Antibody candidates against a Terrabacteria glyoxalase/fosfomycin resistance/dioxygenase domain protein

The target is a glyoxalase/fosfomycin resistance/dioxygenase domain-containing protein from the Terrabacteria group, and the sequence used may be one domain of it.

Target sequence: MSPILNQIGTVFIPVRDIERAKDWYCDLLGLPADGEILFGHLYILPMNGTRIVLDSKIYAEAHTFKTPAFHFDTENIEEAYAFMQSKDVHITTPIEHDHWFNFQDLDGNLLMVCKC

The binder is an antibody Fv, a heavy and a light variable domain, with residues numbered sequentially along each chain.

Starting design: VH: DVQLQESGPSLVKPSQTLSLTCSVTGDSISSGVWSWIRKFPGNRLEYMGYVYYSGSTDYNPSLKSRISITRDTSKNQYYLDLNSVTTEDTATYYCANRSKGYWGQGTLVTVSA VL: DIVLTQSPATLSVTPGNSVSLSCRASQSIYIVLHWYQQKSHESPRLLIKFAKTLESGIPSRFSGSGSGTDFTLSINSVETEDFGMYFCQQQYANPYTFGGGTKLEIK

Co-folded model of the target and the binder:
Amino acid sequence: MSPILNQIGTVFIPVRDIERAKDWYCDLLGLPADGEILFGHLYILPMNGTRIVLDSKIYAEAHTFKTPAFHFDTENIEEAYAFMQSKDVHITTPIEHDHWFNFQDLDGNLLMVCKC
Amino acid sequence: DVQLQESGPSLVKPSQTLSLTCSVTGDSISSGVWSWIRKFPGNRLEYMGYVYYSGSTDYNPSLKSRISITRDTSKNQYYLDLNSVTTEDTATYYCANRSKGYWGQGTLVTVSA
Amino acid sequence: DIVLTQSPATLSVTPGNSVSLSCRASQSIYIVLHWYQQKSHESPRLLIKFAKTLESGIPSRFSGSGSGTDFTLSINSVETEDFGMYFCQQQYANPYTFGGGTKLEIK
């Protein structure tokens, strides 16, 4: 029996400016932006499900996601696409197979939205 | 109260570079997406390209390597350079914000010998 | 390039009647279709974004519908201020493209 649980605890996202990144992600995801910045460099996004932590100490240009390591979910991919474009998010692919598209955050991390 | 205003020459000779400035007030060009669009005689509109908040650009492939869109965030201005113009580049040039629907007044540029 | 075909090219209407303007895309653009109005000597004015979302300050007699390749702008009870050019614009694929326009004129 493995002592390592078959679950993901936290996804860390490298960001330059923790305050800007907090506001950006909370606006994008419809989350309250009223949590504390921990130790001057960590912000826990109040997600449903897997935890996301924004971390300004791990940032370097080389450390940003060059391919998506995970995706956000949506129930309607075309509404998600329109919403992201209305927020002037840099969308980097078309909607692929009516199913997913990629985008960049403020710091150039490549991320994905996927139909659940 | 977002305002966009185009400025630059109204007459350019063939083979020269057309250079325009968009001055933005009431919003920062460090956020959002900022565009150049032109309207030809005969009411045909062409989306020329745009610059993202990151400084990245996307250009209409029909303009190939002739187009350059740049910005100066300290002046809150962004720019269009169109190289090697011909009389077919005669148009009214607009700057615009992509998502918020704000457009400048437009500036007519005539390309003529 | 994604071609947007607008029809009719010209639409003559008596004020008070309702009209529909068509925009057809050469491939699916999902809902990423905007409608603009342009009157003589003015800049284009955004009316509807993402096929059906009415822009702030636009009268409720304007509405949009459609998805995929077929889109419609409807004006319920046309007013004299509504005459002018109407353009659709896709914002899904680079290069973004405009339709050729529909001229709405008084009958």
């Amino acid at each position: 029996m493995s002592p390592i649980l078959n679950q993901i605890g936290t996804v860390f996202i490298p960001v330059r400016d923790i305050e800007r990144a907090k506001d950006w992600y909370c606006d994008l995801l419809g989350l309250p932006a009223d949590g504390e910045i921990l130790f001057g460099h960590l912000y826990i996004l109040p997600m449903n499900g897997t935890r996301i932590v924004l971390d300004s100490k791990i940032y370097a240009e080389a450390h940003t996601f060059k391919t998506p390591a995970f995706h956000f979910d949506t129930e309607n991919i075309e509404e998600a696409y329109a919403f992201m474009q209305s927020k002037d998010v840099h969308i980097t692919t078309p909607i692929e197979h009516d199913h997913w598209f990629n985008f960049q955050d403020l710091d150039g991390n490549l991320l994905m939205v996927c139909k659940c | 109260d977002v305002q966009l205003q185009e400025s630059g020459p109204s007459l350019v000779k063939p083979s020269q570079t057309l250079s325009l400035t968009c001055s933005v007030t009431g919003d920062s060009i460090s956020s959002g997406v900022w565009s150049w669009i032109r309207k030809f005689p005969g009411n045909r509109l062409e989306y020329m390209g745009y610059v993202y908040y990151s400084g990245s650009t996307d250009y209409n492939p029909s303009l190939k390597s002739r187009i350059s869109i740049t910005r100066d965030t300290s002046k809150n201005q962004y720019y269009l350079d169109l190289n090697s113009v011909t009389t077919e580049d005669t148009a009214t040039y607009y700057c615009a914000n992509r998502s918020k629907g704000y457009w400048g007044q437009g500036t007519l540029v005539t390309v003529s010998a | 390039d994604i071609v947007l075909t607008q029809s009719p090219a010209t639409l003559s209407v008596t004020p008070g009647n309702s009209v529909s303007l068509s925009c057809r895309a050469s491939q699916s653009i999902y809902i990423v279709l905007h409608w603009y109005q342009q009157k003589s000597h003015e800049s284009p004015r955004l009316l509807i974004k993402f096929a059906k979302t009415l822009e702030s300050g636009i009268p409720s007699r304007f509405s949009g519908s459609g998805s995929g390749t077929d889109f419609t702008l409807s004006i319920n009870s046309v007013e004299t201020e509504d005459f002018g050019m109407y353009f659709c614009q896709q914002q899904y694929a680079n290069p973004y493209t405009f339709g050729g326009g529909t001229k709405l004129e008084i009958k």

The structures were modelled, and every effect on binding given here comes from a computed judgement of the interface, not from an experiment.

In the starting model the antibody sat over a helical stretch of the target, from Glu78 to Ser86, and the loops beside it. The heavy chain covered the loop side. Heavy Arg98 formed a salt bridge with target Asp88, heavy Ser99 hydrogen-bonded to the same residue, and heavy Val33 packed against it while its backbone made another hydrogen bond there. Heavy Tyr52 lay against target His90 and heavy Tyr53 against target Leu106. The light chain covered the helix. Light Tyr30, Ile31, Val32 and Phe50 packed along it, light Gln91 paired with target Gln85, and light Tyr92 reached target Tyr81, Pro94 and Ile95. This design was the first incumbent, and each candidate below was compared with the incumbent of its moment.

The first candidate carried tyrosine in place of heavy Gly32, in the first heavy-chain loop. The glycine, with no side chain, had only grazed target Asp88. Next to the incumbent, the tyrosine variant was predicted to bind the target worse, and the starting design stayed. The new ring packed against Asp88, probably a poor exchange, since a charged acid offers little to an aromatic surface.

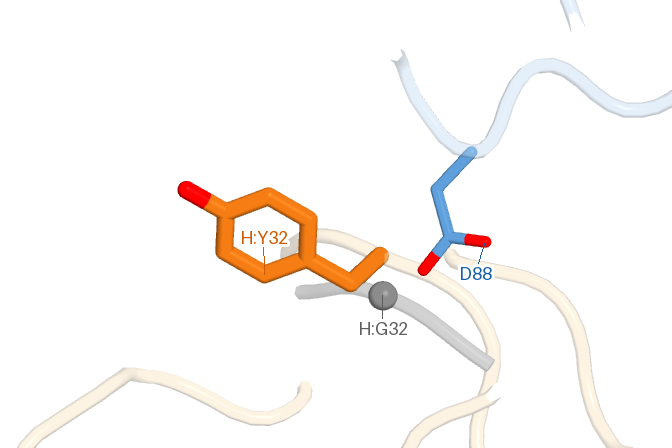
Tyrosine in place of heavy Gly32, near target Asp88, with the old side chain in gray, the new one in orange and the target in blue. Each close-up shows one of several predicted models, with close polar atoms joined by dashes; the text goes by what most predictions agree on, which may be fewer bonds.

Next came histidine in place of heavy Ser99, in the third heavy-chain loop, where the serine hydrogen-bonded to target Asp88. The predicted consequence of this mutation was weakened binding, and the incumbent was kept. The histidine packed against target Ser86 and Asp88 but no longer made the hydrogen bond. Losing a polar partner for a charged residue is the likely reason.

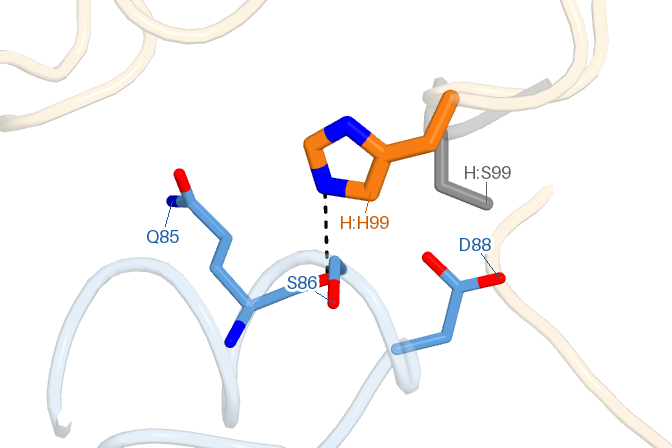
Histidine in place of heavy Ser99, with target Gln85, Ser86 and Asp88.

The following candidate had threonine in place of heavy Ser56, in the second heavy-chain loop, where the serine made only slight contact with target His90. The binder was changed by one small side chain, and what followed for predicted binding was no clear net effect, so the incumbent did not change. The threonine packed against His90, but one extra methyl group probably adds too little surface to matter.

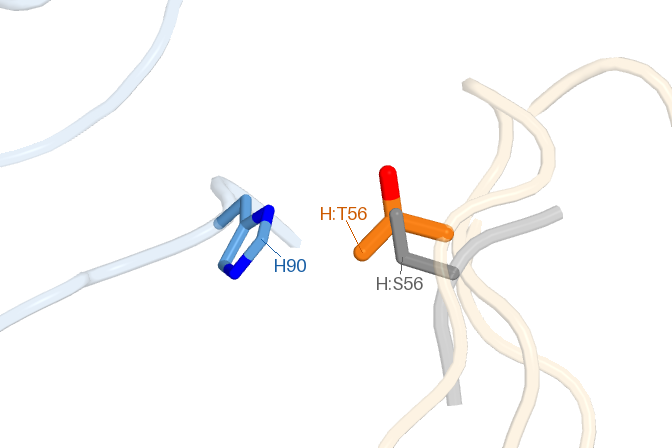
Threonine in place of heavy Ser56, beside target His90.

Heavy Gly32 was then mutated again, this time to histidine, at the same point of slight contact with target Asp88. Next to the incumbent, the histidine variant was predicted to bind about equally well, and it was not carried forward. The new side chain hydrogen-bonded to Asp88. That acid was already engaged by heavy Arg98 and Ser99, which may be why one more polar contact brought no visible gain.

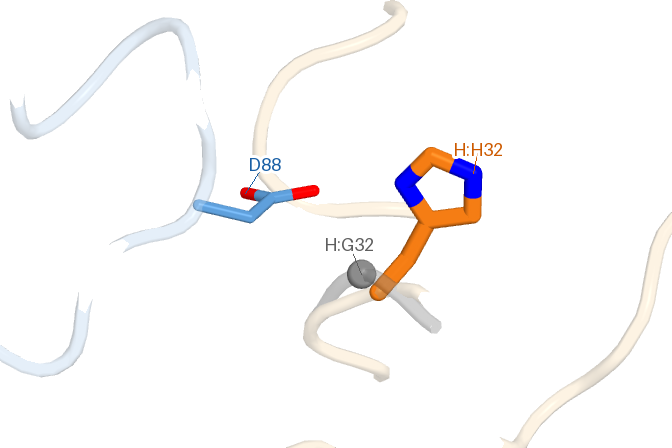
Histidine in place of heavy Gly32, with target Asp88.

On the light chain, a candidate placed isoleucine in place of Tyr30, in the first loop. The tyrosine packed against target Glu78, Ile95 and Asp98 and hydrogen-bonded to Asp98. The consequence of the mutation was predicted to be preserved binding, roughly level with the incumbent, which stayed. The isoleucine packed against Glu78 and Tyr81 instead. Its greasy bulk against Tyr81 may have made up for the lost contacts with Ile95 and Asp98.

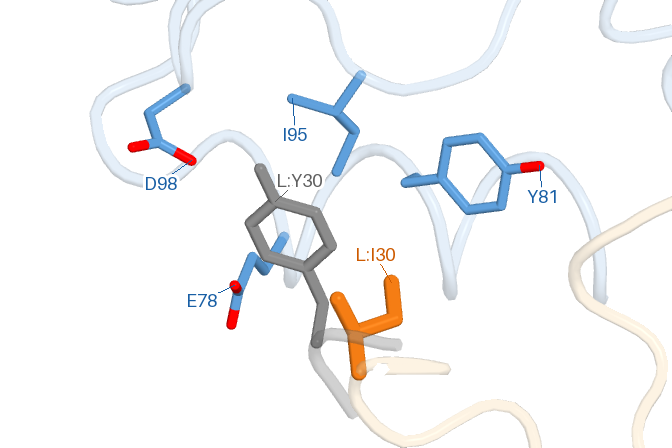
Isoleucine in place of light Tyr30, with target Glu78, Tyr81, Ile95 and Asp98.

Phenylalanine in place of light Tyr92, in the third loop, removed a single hydroxyl. The tyrosine packed against target Tyr81, Pro94 and Ile95, its side chain hydrogen-bonded to the backbone of Ile95, and its own backbone hydrogen-bonded to Tyr81. The binder was changed only slightly in shape, yet what followed for predicted binding was impairment, and the incumbent held. All the packing and the backbone bond to Tyr81 survived, while the side-chain bond to Ile95 went. Heavy Val33 also lost its backbone bond to target Asp88. The missing hydroxyl is the likeliest cause.

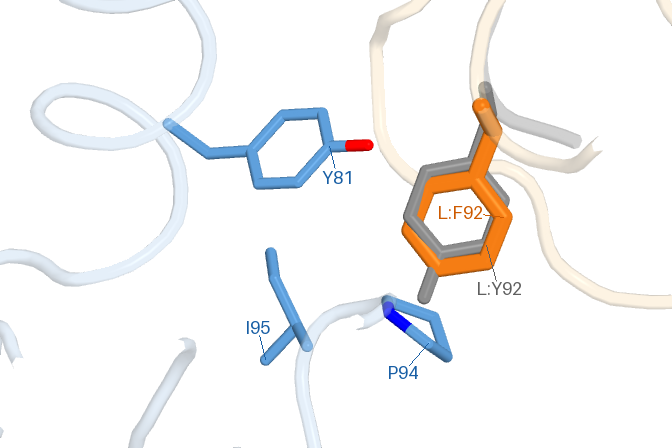
Phenylalanine in place of light Tyr92, with target Tyr81, Pro94 and Ile95.

Light Tyr30 came up again with serine in its place, set against the same contacts with target Glu78, Ile95 and Asp98. Next to the incumbent, the serine variant was predicted to bind worse and was dropped. Serine touched and hydrogen-bonded to Glu78 only, and light Tyr92 lost its packing on Pro94 and Ile95 and its bond to the backbone of Ile95. Serine is probably too small to fill the space that tyrosine, or even isoleucine, occupies.

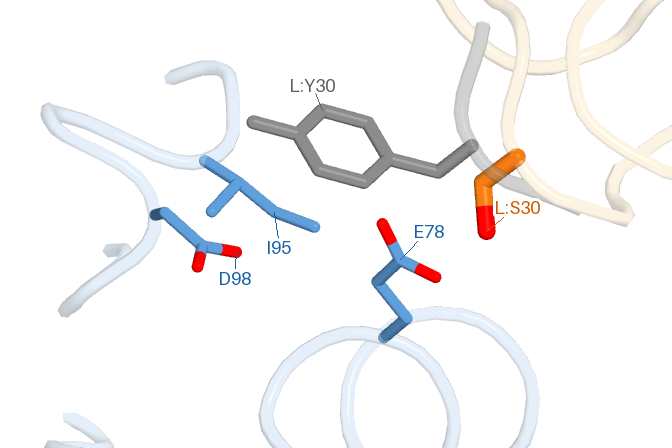
Serine in place of light Tyr30, with target Glu78, Ile95 and Asp98.

Arginine in place of heavy Ser56 returned to the position that had only slight contact with target His90. The predicted consequence was strengthened binding, and this candidate became the new incumbent. The arginine both packed against His90 and hydrogen-bonded to it. Two contacts elsewhere disappeared, the backbone bond from heavy Val33 to Asp88 and the packing of light Phe50 on Gln85. Threonine had gained packing alone without benefit, so the arginine's length and added hydrogen bond plausibly made the difference.

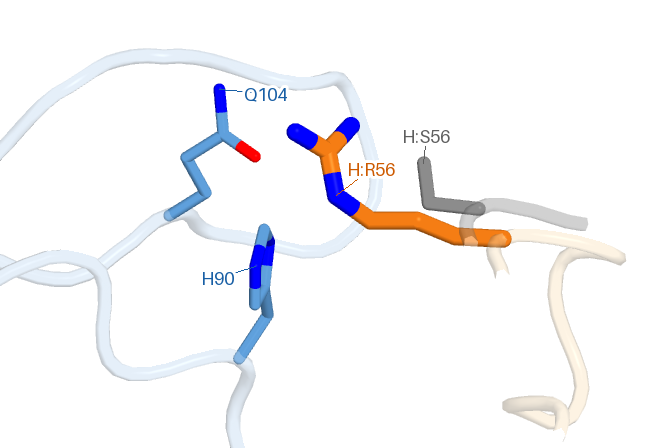
Arginine in place of heavy Ser56, with target His90 and Gln104.

With heavy Arg56 in place, histidine was tried in place of heavy Val33, in the first loop, where the valine packed against target Asp88. The binder was changed at one buried contact, and what followed for predicted binding was severe impairment, so the Arg56 design remained. The histidine gained several hydrogen bonds, to the side chains of Asp88 and His90 and to the backbone of Asp88, but the whole antibody shifted. Heavy Arg56 lost its contacts with His90, and light Tyr30 lost its packing on Asp98. A larger, polar side chain probably does not fit where a small nonpolar one sat.

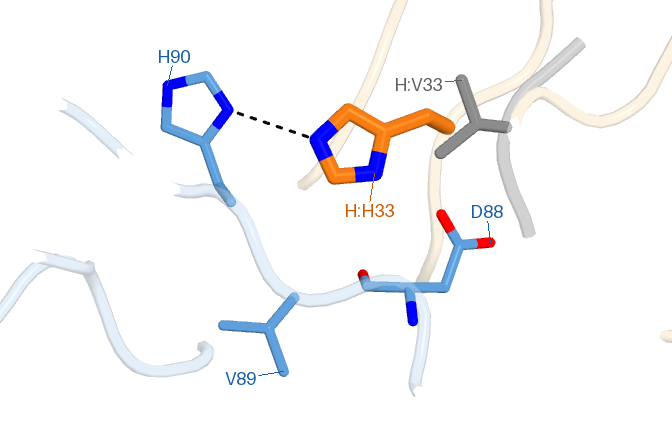
Histidine in place of heavy Val33, with target Asp88, Val89 and His90.

Another candidate put phenylalanine in place of light Val32, in the first light-chain loop, where the valine packed against target Tyr81. Next to the incumbent, the phenylalanine variant was predicted to bind far worse and was not kept. The ring itself touched more of the target, packing against Glu78, Tyr81, Ala82 and Ile95. Meanwhile heavy Arg56 lost its hydrogen bond to His90, light Ile31 its packing on Ala82, and light Phe50 its packing on Ser86. The added bulk may have crowded its neighbors out of place.

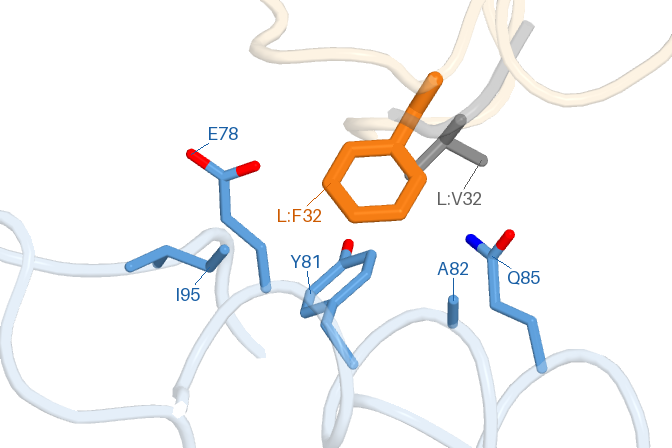
Phenylalanine in place of light Val32, with target Glu78, Tyr81, Ala82, Gln85 and Ile95.

Tyrosine in place of light Phe50, in the second light-chain loop, added one hydroxyl to a ring that packed against target Ala82 and Ser86. The consequence of this mutation was predicted to be strengthened binding, and the candidate became the incumbent, now carrying heavy Arg56 and light Tyr50 together. The tyrosine kept both packing contacts, added packing on Gln85, and hydrogen-bonded to Gln85 and to the backbone of Ser86. The hydroxyl likely satisfied polar groups that phenylalanine could not.

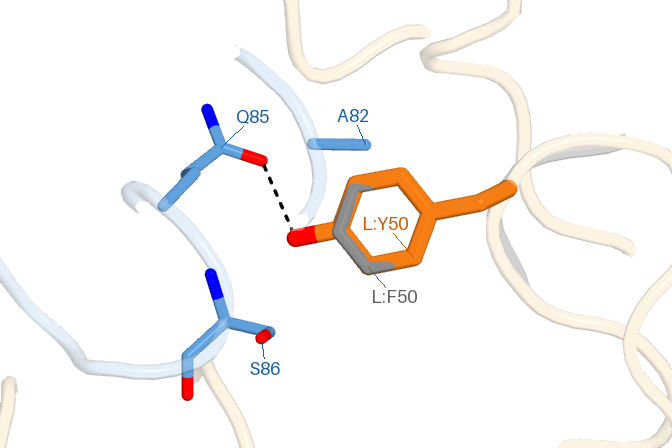
Tyrosine in place of light Phe50, with target Ala82, Gln85 and Ser86.

Phenylalanine in place of light Val32 was then repeated on this newer background, where the valine still packed against target Tyr81. The binder was changed as before, and what followed for predicted binding was again a large impairment, leaving the incumbent in place. The ring packed against Tyr81 and Ala82, and heavy Tyr53 picked up packing on Asp88. Light Ile31 lost its packing on Glu78 and Ala82, and light Tyr50 lost its bond to the backbone of Ser86. Excess size at this position again seems the likely fault.

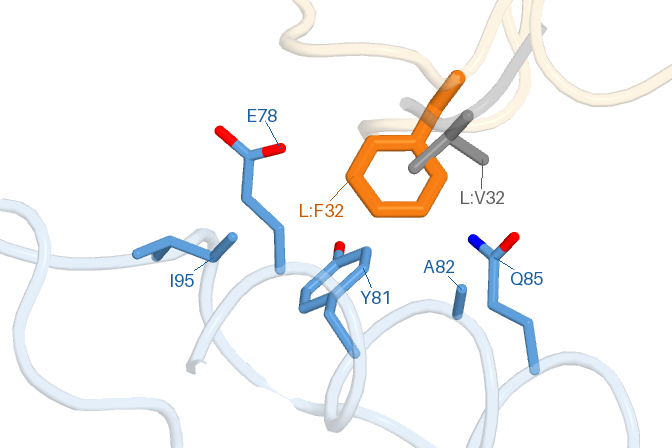
Phenylalanine in place of light Val32 on the Arg56 and Tyr50 background, with target Glu78, Tyr81, Ala82, Gln85 and Ile95.

Tyrosine in place of heavy Gly32 was also repeated, with the glycine still only grazing target Asp88. Next to the incumbent, this variant was predicted to bind far worse, and it was set aside. The tyrosine scarcely met Asp88 this time, while heavy Val33 regained its backbone bond to that residue. These contacts do not explain so large a drop.

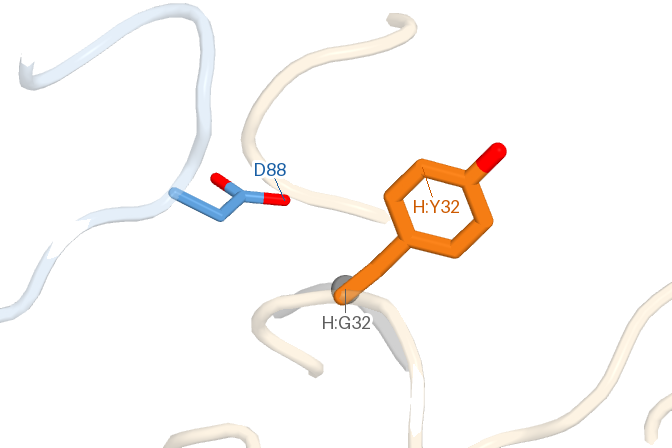
Tyrosine in place of heavy Gly32 on the Arg56 and Tyr50 background, with target Asp88.

The next mutation was tyrosine in place of heavy Arg98, in the third heavy-chain loop, the residue that held the salt bridge with target Asp88. The predicted consequence was greatly weakened binding, and the incumbent stayed. The modelling did not settle on a trustworthy placement of the antibody, so there were no new contacts to read. Losing the positive charge opposite an acid is the probable reason.

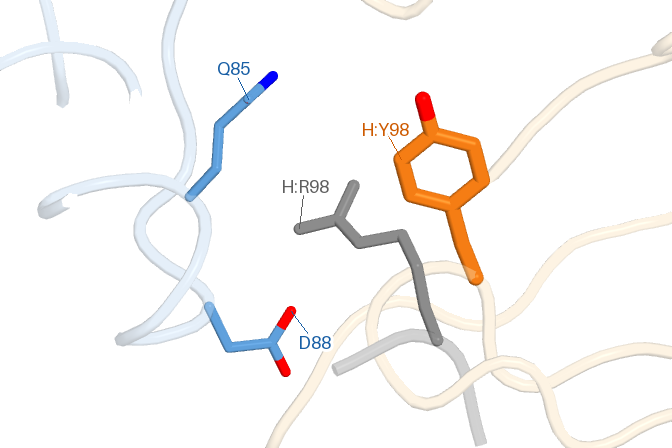
Tyrosine in place of heavy Arg98, with target Gln85 and Asp88.

Histidine in place of heavy Val33 was tested once more, against a valine that packed on target Asp88. The binder was changed to a side chain that could hydrogen-bond, yet what followed for predicted binding was again severe impairment, and the incumbent was retained. The histidine packed against Asp88 and hydrogen-bonded to it, but light Gln91 lost its side-chain bond to Gln85 and its packing there. As before, a bigger polar group probably suits this spot poorly.

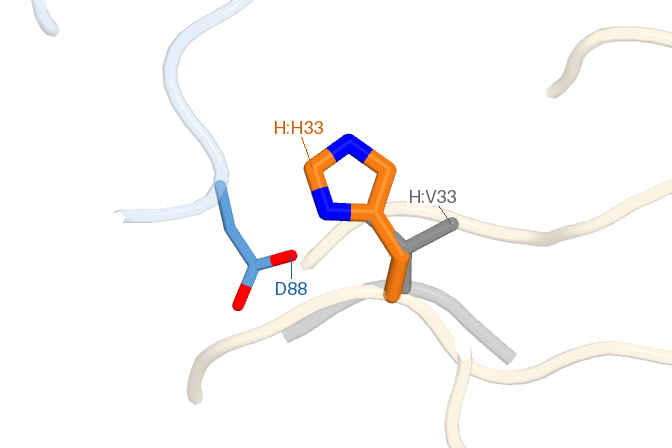
Histidine in place of heavy Val33 on the Arg56 and Tyr50 background, with target Asp88.

A further candidate had serine in place of light Tyr92, which packed against target Tyr81 and Ile95, hydrogen-bonded through its side chain to the backbone of Ile95, and through its own backbone to Tyr81. Next to the incumbent, the serine variant was predicted to bind far worse and was rejected. No dependable arrangement of the complex emerged, so its contacts cannot be compared. The loss of the large aromatic ring is a likely cause.

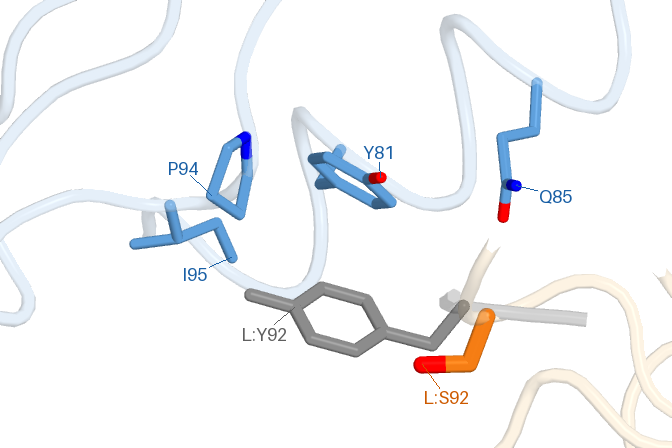
Serine in place of light Tyr92, with target Tyr81, Gln85, Pro94 and Ile95.

Serine was also placed at heavy Tyr52, in the second heavy-chain loop, where the tyrosine packed against target His90. The consequence was predicted to be greatly weakened binding, and the incumbent did not change. The serine still touched His90 and hydrogen-bonded to it, but the antibody moved, and light Gln91 lost its side-chain bond to Gln85 and its packing there. One small hydrogen bond probably could not replace the surface of an aromatic ring.

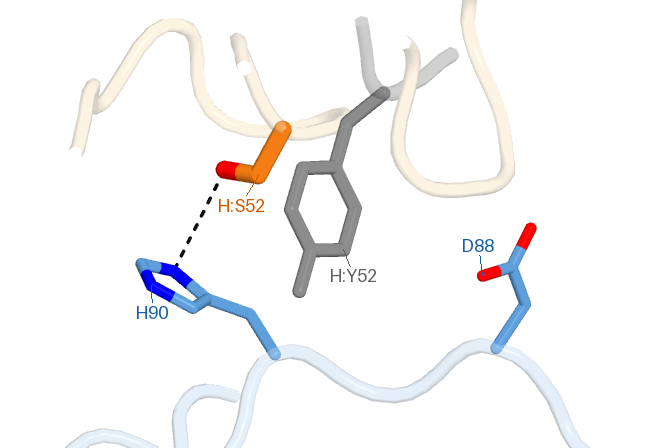
Serine in place of heavy Tyr52, with target Asp88 and His90.

The last candidate had valine in place of light Tyr30, which packed against target Glu78 and Ile95 and hydrogen-bonded to Asp98. The binder was changed to a smaller nonpolar side chain, and what followed for predicted binding was a large impairment, so the incumbent stood. Valine kept the packing on Glu78 and Ile95 but not the bond to Asp98. Light Ile31 lost its packing on Glu78, and light Tyr92 its packing on Ile95. The lost bond cannot be the whole story, since isoleucine had lost it too without harm in the starting design. Valine's smaller size may have contributed.

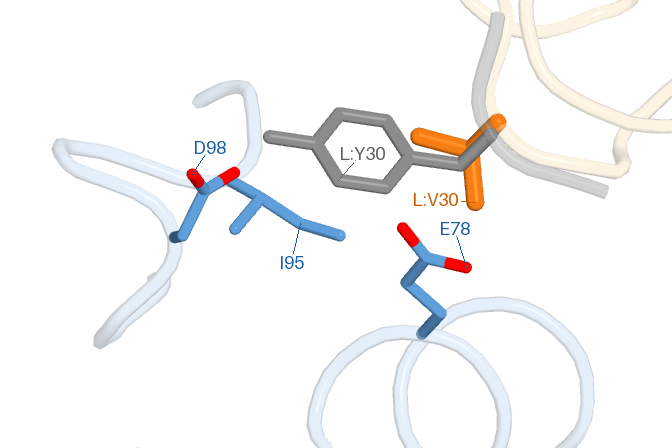
Valine in place of light Tyr30, with target Glu78, Ile95 and Asp98.

The best design overall was therefore the starting antibody with arginine in place of heavy Ser56 and tyrosine in place of light Phe50. It was predicted to bind far better than the start, though confidence in its modelled interface was only moderate.

Final design: VH: DVQLQESGPSLVKPSQTLSLTCSVTGDSISSGVWSWIRKFPGNRLEYMGYVYYSGRTDYNPSLKSRISITRDTSKNQYYLDLNSVTTEDTATYYCANRSKGYWGQGTLVTVSA VL: DIVLTQSPATLSVTPGNSVSLSCRASQSIYIVLHWYQQKSHESPRLLIKYAKTLESGIPSRFSGSGSGTDFTLSINSVETEDFGMYFCQQQYANPYTFGGGTKLEIK

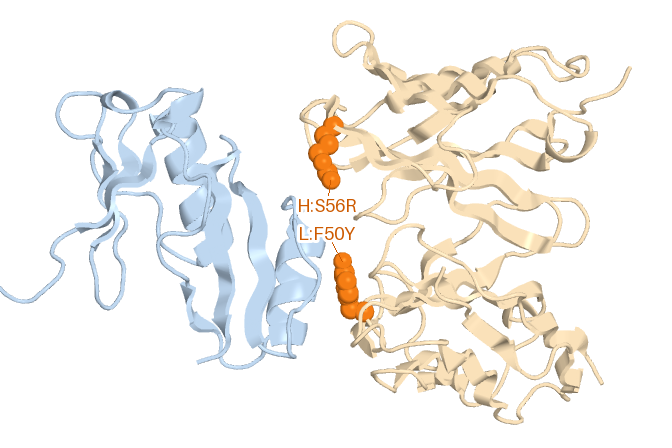
The whole final complex, with the target in pale blue, the binder in pale orange, and the side chains that differ from the start, heavy Arg56 and light Tyr50, as orange spheres.

For the next binder to this site, the predictions favored a positive charge and a small hydrogen-bonding side chain opposite target Asp88, the roles of heavy Arg98 and Ser99. Around target His90 they favored an aromatic ring at heavy 52 and a long, hydrogen-bonding arginine at heavy 56, where threonine gave nothing extra. Along the helix they favored a tyrosine at light 50, whose ring packed on Ala82 while its hydroxyl served Gln85 and Ser86. At light 92 they favored a tyrosine, because both its ring and its hydroxyl appeared to count.

Light 30 was less clear. Tyrosine was the safest choice, isoleucine was tolerated in the starting design, and serine and valine fared worse, though valine was tested only on the later background. Heavy Tyr53, light Ile31 and light Gln91 also touched the target but were never varied, so their importance remains open.

The predictions advised against bulk where the antibody was small. Phenylalanine at light 32 and histidine at heavy 33 each failed on two backgrounds, even when they gained contacts of their own. Tyrosine at heavy 32 also failed twice, while histidine there was merely neutral. A new contact was worth having, in these models, only when the contacts around it survived.